The target is futalosine hydrolase from a Saprospiraceae bacterium: MKILICSATKKESEPFYNELIDNILPDGSGILFNNKHLISFLTTGVGGTATSYSLATFPEIKKYDFLIQIGIAGSYQKNIPTGSIVEVVSEQFGDLGAENKDDTFLDVFELELIEKNQFPFANAKLINPHPLTHLPKVNGVTVHKVLGTKNSINKMVCKYNPDVESMEGAGFFYSALMLGIPFCQIRGISNKVEPRNRESWNIPLALKNLSTETIKILQNLP

The starting binder is a 66-residue minibinder: MSLKEKVKKVIKKLRPVLKAIFKKTNGHLPRFKNLKDGSIVPYVYDYKEKKKYAINEKGEKKEIEV

This is the structural model for those sequences.
């Protein structure tokens, strides 16, 4: 398969690139993996806007058989601790909408600005129709602001009941569904989603485990 | 010896350049050219400008013809 691995930052993919680069084909068509896959990389930039634009404009994107998003994420769940690796199988917009006078939040689907069942949305969610890894399956939310207060975190949990959060996941799901290319999102958990405690974040551990598990996933692809 | 085999033999020596290419680009993989003197030149193709660039260990770009 011709596989594109995308990440928001070079840091998220650099260890993986360094692991695989020795098998690069001289014509730039890909890195040969397991004698049957050609791996390429795309650094999209942070956020759903940059992710969607970078994927849509990537040269020859429609020749790719499979898209893999890798990156870090925050966890809402005690059973998904820092250092865990998960497959995200659904995405929602966590902060696309309007705030009412009483601090309630109406998302774009409740505002009727996007029809909740208009492709690629199914009941206001972006769904991966074919999850494929052995990793724990989780539901993601995409935000443009990492939540830092107990009240805002509780509102997110009550409204969406997410397992993990990222800044790109919905942009990737949207783009892959619109392109019609099979895909998966793999996240290494760098932190618990909680009031401002960045000292507890462990990005190096998340990235190390992410690289290791993603290689195993590639080894098991048919 | 094919270009693939020649690249494989020199890839470790080229790693500083490959690392610089990765940092300087948005993930476009380098291409390789075998020069007349037997040296191997890594370069990047820019799809928008339709130009080829060498990138040195410091991340400096130079347009090339290979």
């Amino acid at each position: 398969m011709k596989i594109l691995i995308c990440s928001a930052t070079k840091k998220e993919s650099e260890p993986f690139y360094n692991e695989l680069i020795d098998n690069i084909l001289p014509d730039g068509s890909g890195i040969l993996f397991n004698n049957k896959h050609l791996i390429s990389f795309l650094t999209t930039g942070v956020g759903g806007t940059a992710t969607s634009y970078s994927l849509a404009t990537f040269p020859e994107i429609k020749k790719y058989d499979f898209l893999i998003q890798i990156g870090i994420a925050g966890s809402y769940q005690k059973n998904i601790p820092t250092g865990s690796i998960v497959e995200v199988v659904s995405e929602q917009f966590g902060d696309l909408g309007a705030e009412n006078k009483d601090d309630t939040f109406l998302d774009v689907f409740e505002l009727e600005l996007i029809e909740k069942n208009q492709f690629p949305f199914a009941n206001a969610k972006l769904i991966n129709p074919h999850p494929l890894t052995h990793l724990p399956k989780v539901n993601g939310v995409t935000v443009h602001k990492v939540l830092g207060t107990k009240n805002s975190i509780n509102k997110m949990v009550c409204k969406y009941n997410p397992d993990v959060e990222s800044m790109e996941g919905a942009g990737f799901f949207y783009s892959a569904l619109m392109l019609g290319i099979p895909f998966c999102q793999i996240r290494g958990i760098s932190n618990k989603v909680e009031p401002r405690n960045r000292e507890s974040w462990n990005i190096p551990l998340a990235l190390k485990n992410l690289s290791t598990e993603t290689i195993k996933i590639l080894q098991n692809l048919p | 010896m094919s270009l693939k085999e020649k690249v494989k033999k020199v890839i470790k020596k080229l790693r500083p350049v490959l690392k610089a290419i990765f940092k300087k680009t948005n993930g476009h993989l380098p291409r390789f050219k075998n020069l007349k003197d037997g040296s191997i030149v890594p370069y990047v193709y820019d799809y928008k400008e339709k130009k080829k660039y060498a990138i040195n260990e410091k991340g400096e770009k130079k347009e090339i013809e290979v």

The site combines a target helix running through Lys10, Glu14, Tyr17 and Ile21, a loop from Asp22 to Gly30, and strand residues including Ile31, Ser40, Phe41 and Thr43. The binder meets it mainly with its first helix, the following loop and its first strand. All structures and binding effects here are computed, and none has been checked by experiment. Each round mutates the baseline, the best binder so far, and is compared with it.

Round 1 tries Gly27→Leu, and predicted affinity falls. This binder loop glycine only grazes target Phe41 and Thr43, and leucine does no more than brush Phe41, Leu42 and Phe58. The added bulk finds no firm packing and may restrict a loop that benefits from glycine's flexibility. The starting design remains the baseline.

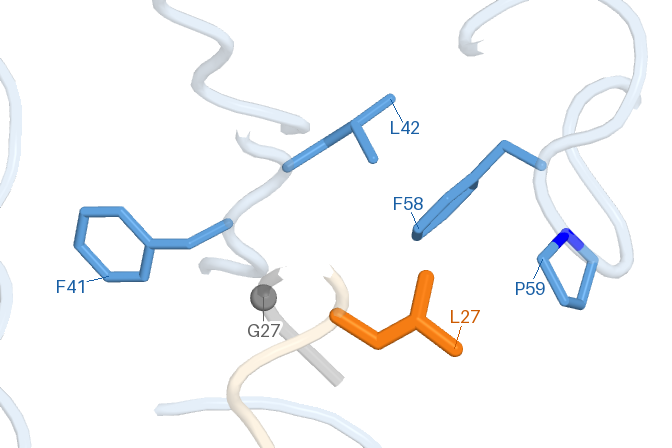
Gly27→Leu near target Phe41, Leu42 and Phe58, with the old residue in gray, the new in orange and the target's residues in blue. These views use one predicted model apiece and draw its polar contacts as dashes; the text goes by what most predictions agree on, which may be fewer bonds.

In round 2, Lys4→Trp + Leu18→Val + Phe22→Tyr lowers predicted affinity. All three sit in the binder's first helix. Trp4 adds target Leu32 to lysine's contacts with Leu25 and Pro26. Val18 packs against target Tyr17 and Ile21 but lacks Leu18's backbone hydrogen bond to Tyr17. Tyr22 hydrogen-bonds to target Ser13 and reaches Phe41, while giving up Lys10. New contacts evidently need not mean a better fit, and the set is dropped.

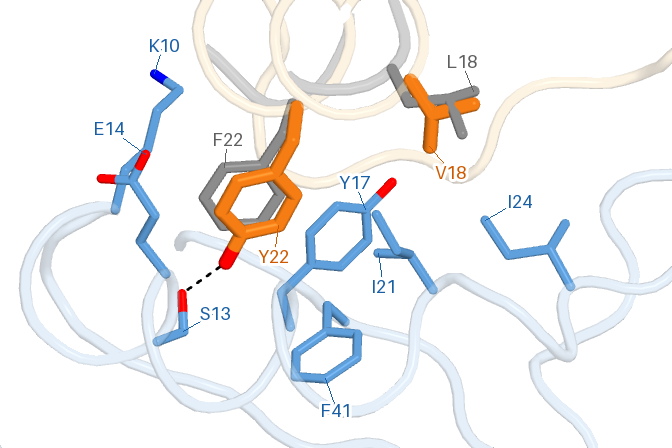
Phe22→Tyr and Leu18→Val beside target Ser13, Tyr17, Ile21 and Phe41.

With Leu3→Phe + Lys4→Arg + Ile11→Phe + Phe32→Leu in round 3, predicted affinity falls again. In the baseline, binder residues 3, 4 and 32 gather around target Pro26, and Ile11 rests on target Asp22. Larger helix side chains and a smaller strand residue could upset that fit, but the variant cannot be placed reliably, so the cause stays open.

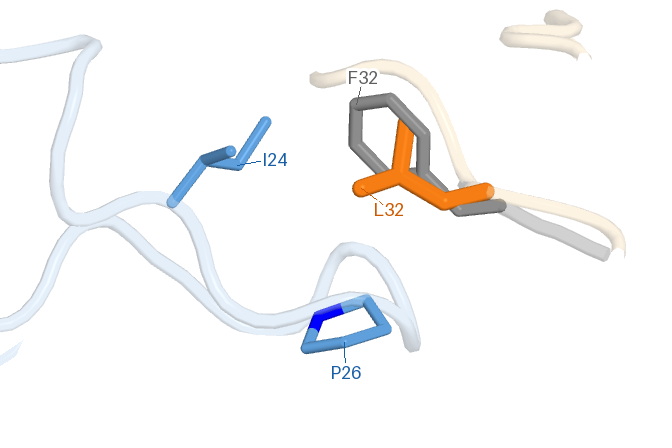
Phe32→Leu next to target Ile24 and Pro26.

Round 4, Val7→Ala + Phe22→Leu + Asn26→Asp + Gly27→Arg, brings a steep fall in predicted affinity. Binder Val7 normally touches target Pro26, Phe22 lies along the target helix, and Asn26 pairs backbone to backbone with target Thr43. The mutations shrink two hydrophobic side chains and put charges into the loop. Either could be costly, and no dependable bound structure emerges to tell them apart.

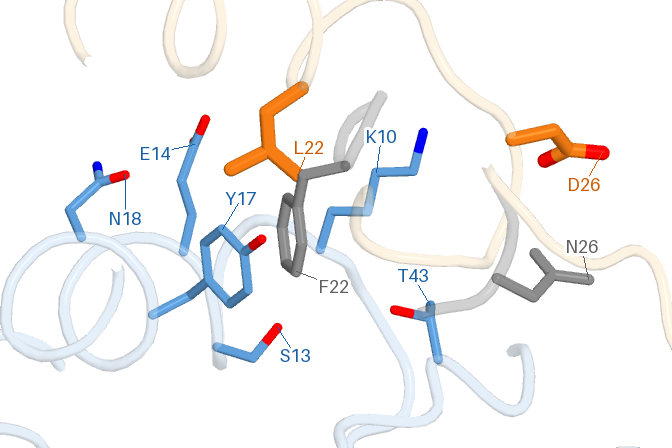
Phe22→Leu and Asn26→Asp with target Lys10, Glu14, Tyr17 and Thr43.

Leu29→Ile, in round 5, leaves predicted affinity about level. Isoleucine keeps this loop position's packing against target Ile24, Gly30 and Ile31, and adds Gly28 and Ser40. Elsewhere, binder Leu18 and Lys19 gain contacts, while Val7 leaves target Pro26 and Thr25 loses its hydrogen bond to target Lys10. The patch appears to tolerate another hydrophobic shape, but the baseline keeps leucine.

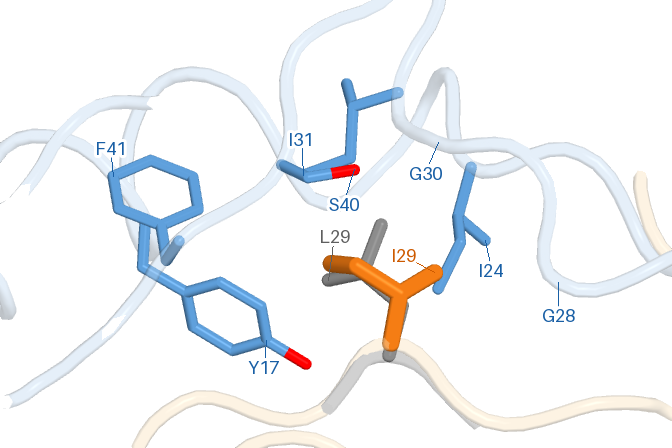
Leu29→Ile among target Ile24, Gly28, Gly30, Ile31 and Ser40.

Round 6 combines Arg15→Tyr + His28→Arg + Arg31→His + Phe32→Leu, and predicted affinity falls sharply. Tyrosine cannot reproduce the salt bridge from binder Arg15 to target Asp22. The other mutations alter residues that lay against target Phe58, Asp27, and Ile24 and Pro26, respectively. Losing the charge pair is a plausible cost, though the model gives no trustworthy arrangement to confirm it.

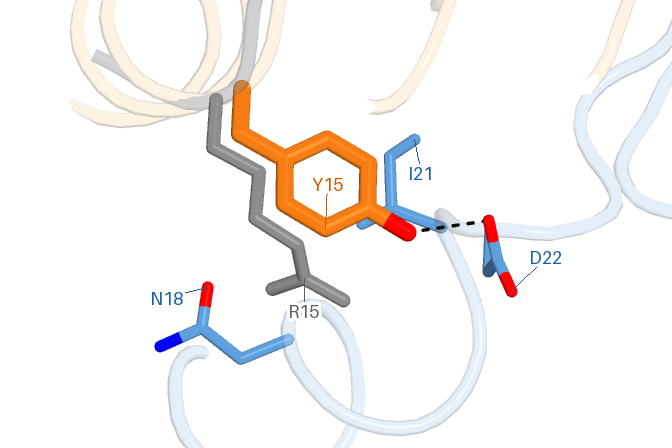
Arg15→Tyr near target Asn18, Ile21 and Asp22.

Predicted affinity also falls a long way in round 7, with Lys4→His + Lys19→Glu + Thr25→Ala + Pro30→Glu. Binder Lys19 had no lasting contact, but Lys4 touched target Leu25 and Pro26, Thr25 made a backbone hydrogen bond to target Lys10, and Pro30 packed against target Ile24. Replacing proline may loosen the binder loop while bringing charge to a hydrophobic neighbor. How this variant would sit is unresolved.

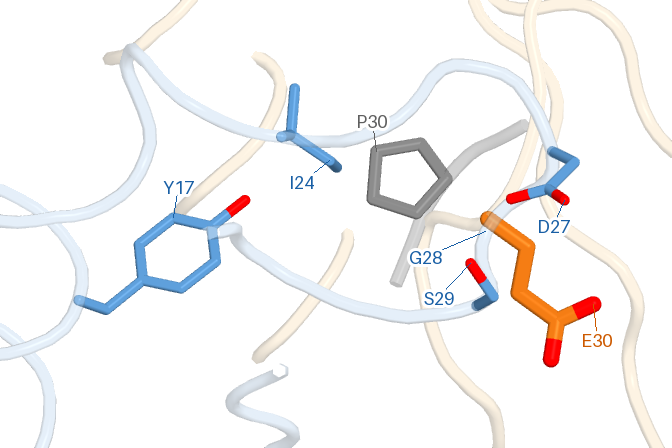
Pro30→Glu, with the variant overlaid on the baseline's pose, near target Tyr17, Ile24 and Asp27.

In round 8, Leu3→Ala + Phe22→Arg + Lys23→Glu + Arg31→Tyr reduces predicted affinity. Binder Leu3 and Arg31 had contacted target Pro26 and Asp27, while Phe22 and Lys23 faced the target helix. Arginine removes the ring that lay against target Tyr17, and Glu23 could be repelled by target Glu14. These remain inferences, since the binding geometry is uncertain.

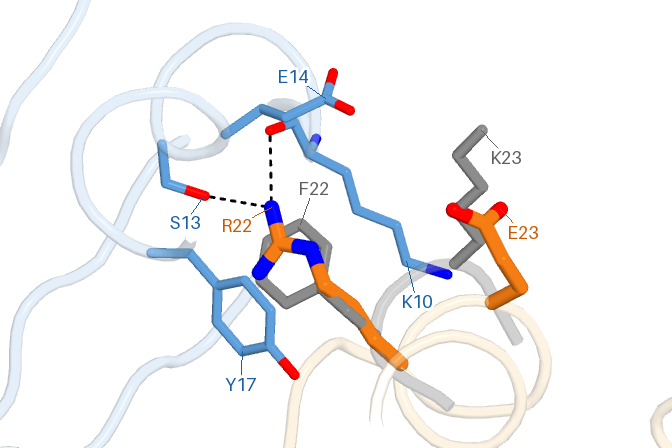
Phe22→Arg and Lys23→Glu facing target Lys10, Ser13, Glu14 and Tyr17.

Round 9 introduces Lys8→Leu + Lys19→Phe + Leu29→Glu, and predicted affinity falls. Binder residue 8 loses its faint touch on target Asn23, while Phe19 gains packing on target Glu14 and Tyr17. Glu29 hydrogen-bonds to target Ser40 and Tyr64 but abandons Ile24, Gly30 and Ile31. Binder Arg15 gains contacts, whereas Leu3, Lys4 and Leu18 lose some. The new hydrogen bonds may not repay the lost hydrophobic packing, and the starting design still stands.

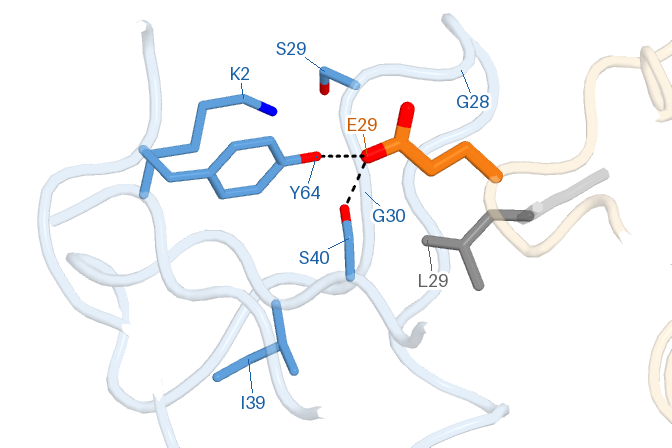
Leu29→Glu with target Gly30, Ser40 and Tyr64.

Val7→Ile + Arg15→His + Pro30→Ser + Arg31→Lys, in round 10, produces a large fall in predicted affinity. Binder residues 7 and 31, which met target Pro26 and Asp27, change conservatively. Histidine, however, is shorter than arginine and mostly uncharged, a poor partner for target Asp22, and serine lacks proline's rigidity beside target Ile24. The result echoes earlier losses involving positions 15 and 30, but without a credible complex neither can be singled out.

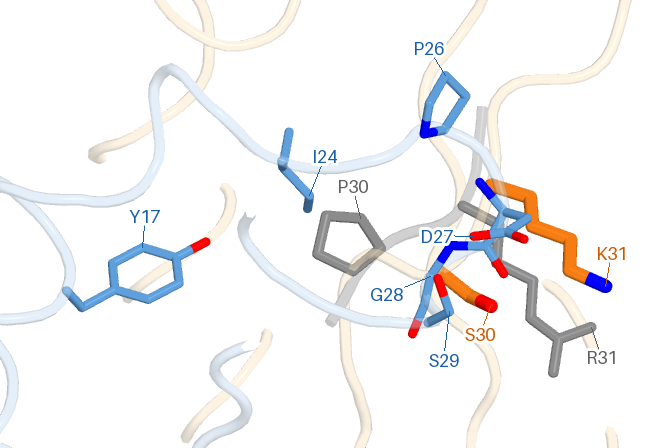
Pro30→Ser and Arg31→Lys, superimposed on the baseline's pose, near target Ile24, Pro26 and Asp27.

Round 11 tests Lys24→Leu + His28→Gln + Arg31→Tyr + Asn34→Glu, and predicted affinity is essentially unchanged. Binder positions 24 and 34 have no stable target contact before or after. Gln28 lets go of target Phe58, while Tyr31 keeps target Asp27 and adds Gly28. Binder Val7 and Thr25 also lose their contacts. Position 31 thus seems not to need a positive charge, though the set is not adopted.

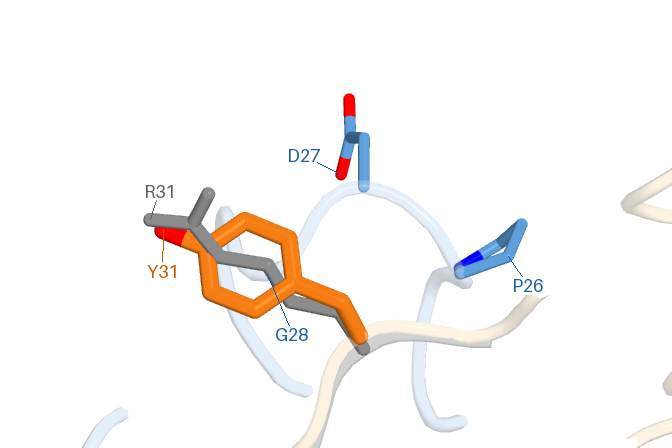
Arg31→Tyr beside target Pro26, Asp27 and Gly28.

With Leu18→Val + Asn26→Met + Arg31→Lys in round 12, predicted affinity falls steeply. Binder Leu18 and Asn26 made backbone hydrogen bonds to target Tyr17 and Thr43, and Arg31 lay against target Asp27. Side chains can influence such bonds indirectly: valine suits helices less than leucine, and asparagine adopts turn conformations more readily than methionine. The modelled placement is too doubtful to test either explanation.

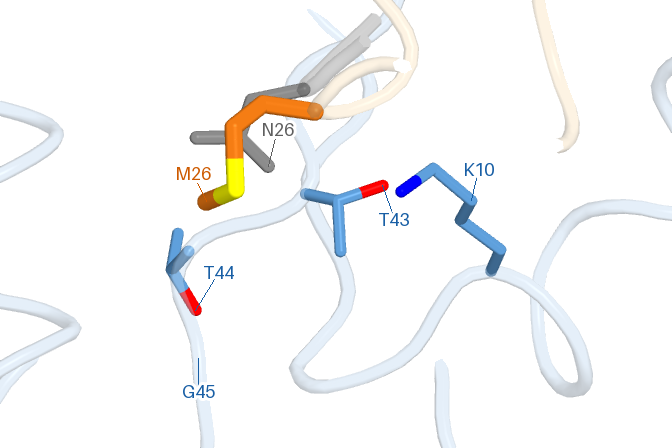
Asn26→Met near target Lys10, Thr43, Thr44 and Gly45.

Round 13 makes the mutation Lys4→Glu, and predicted affinity rises. Glutamate still touches target Pro26, though not Leu25 in this model, and binder Lys19 now packs against target Asn18. The gain belongs to this mutation, yet the contacts do not explain it. One possibility is that a negative charge stabilizes the start of the lysine-rich binder helix. This variant becomes the baseline.

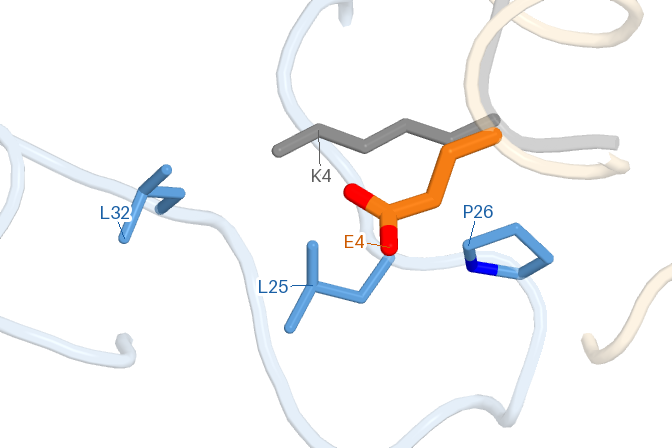
Lys4→Glu near target Leu25, Pro26 and Leu32.

In round 14, Lys23→Arg + Leu29→Met + Arg31→Lys raises predicted affinity. Arg23 trades a backbone hydrogen bond to target Lys10 for packing and a salt bridge with target Glu14. Flexible Met29 retains leucine's contacts and extends to target Tyr17, Gly28 and Phe41, while Lys31 stays against target Asp27. Binder Phe22 also reaches Phe41, and Val7 slips off target Pro26. The charge pair and broader packing are likely contributors, though neither is tested alone. All three mutations are carried forward.

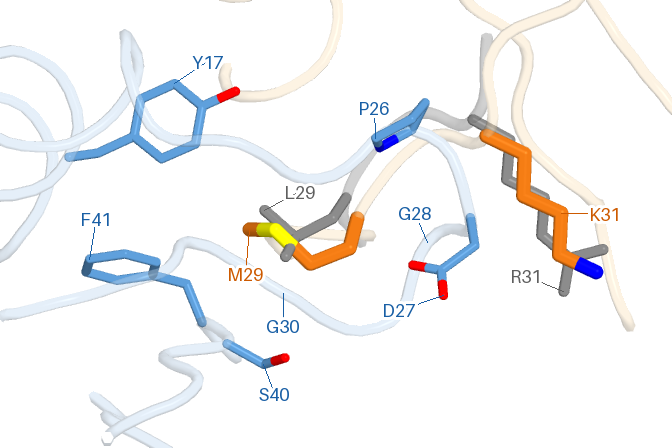
Leu29→Met and Arg31→Lys with target Tyr17, Asp27, Ser40 and Phe41.

Round 15 applies His28→Gln + Phe32→Met + Lys33→Ala + Asn34→Glu, and predicted affinity rises. In the binder's strand, Met32 preserves phenylalanine's packing on target Ile24 and Pro26, along with the backbone hydrogen bond to Pro26. Gln28 gives up a marginal contact with target Phe41, positions 33 and 34 still make no steady contact, and binder Thr25 loses its bond to target Lys10. Nothing in these contacts accounts for the improvement, but the whole set is kept.

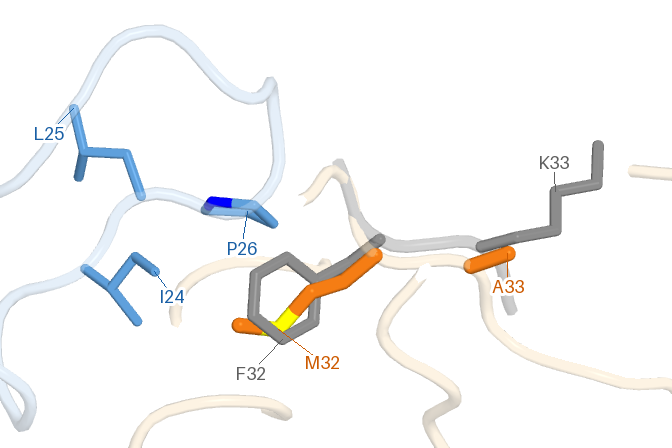
Phe32→Met and Lys33→Ala by target Ile24, Leu25 and Pro26.

The best design combines rounds 13, 14 and 15, with a confidently modelled interface and a predicted affinity far above that of the start: MSLEEKVKKVIKKLRPVLKAIFRKTNGQMPKMAELKDGSIVPYVYDYKEKKKYAINEKGEKKEIEV

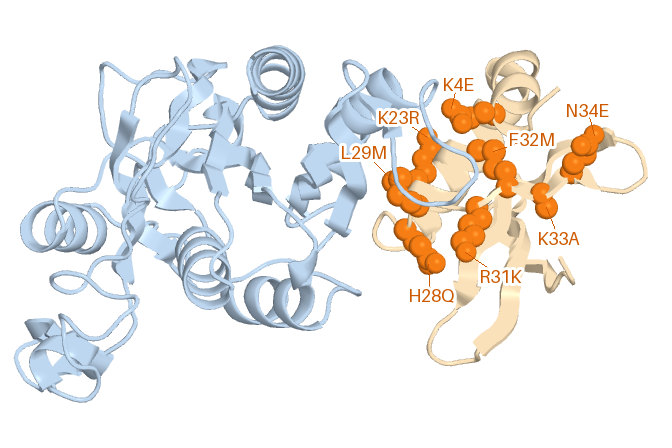
The final complex, with the target in pale blue, the binder in pale orange and the side chains that differ from the start as orange spheres.

For this target, the predictions favor a hydrophobic center with charge pairs at its edges. The center uses binder Leu18 against target Tyr17, Ile21 and Ile24, Phe22 along the target helix, and an uncharged, hydrophobic residue 29, methionine in the best design, reaching target Tyr17, Ile31 and Phe41. Arginines at binder positions 15 and 23 meet target Asp22 and Glu14. Around target Ile24 and Pro26, the models favor Leu3, Glu4, Pro30 and Met32 on the binder. Backbone hydrogen bonds from binder residues 26 and 32 to target Thr43 and Pro26 hold the loop and strand, while positions 28 and 31 appear more permissive.

The predictions argue against leucine in place of binder Gly27, and against trading hydrophobic packing at position 29 for charge. Every variant that replaces Arg15, Leu18, Phe22, Asn26 or Pro30 also fares worse, although always alongside other mutations, so keeping these residues is a sensible precaution rather than a demonstrated requirement.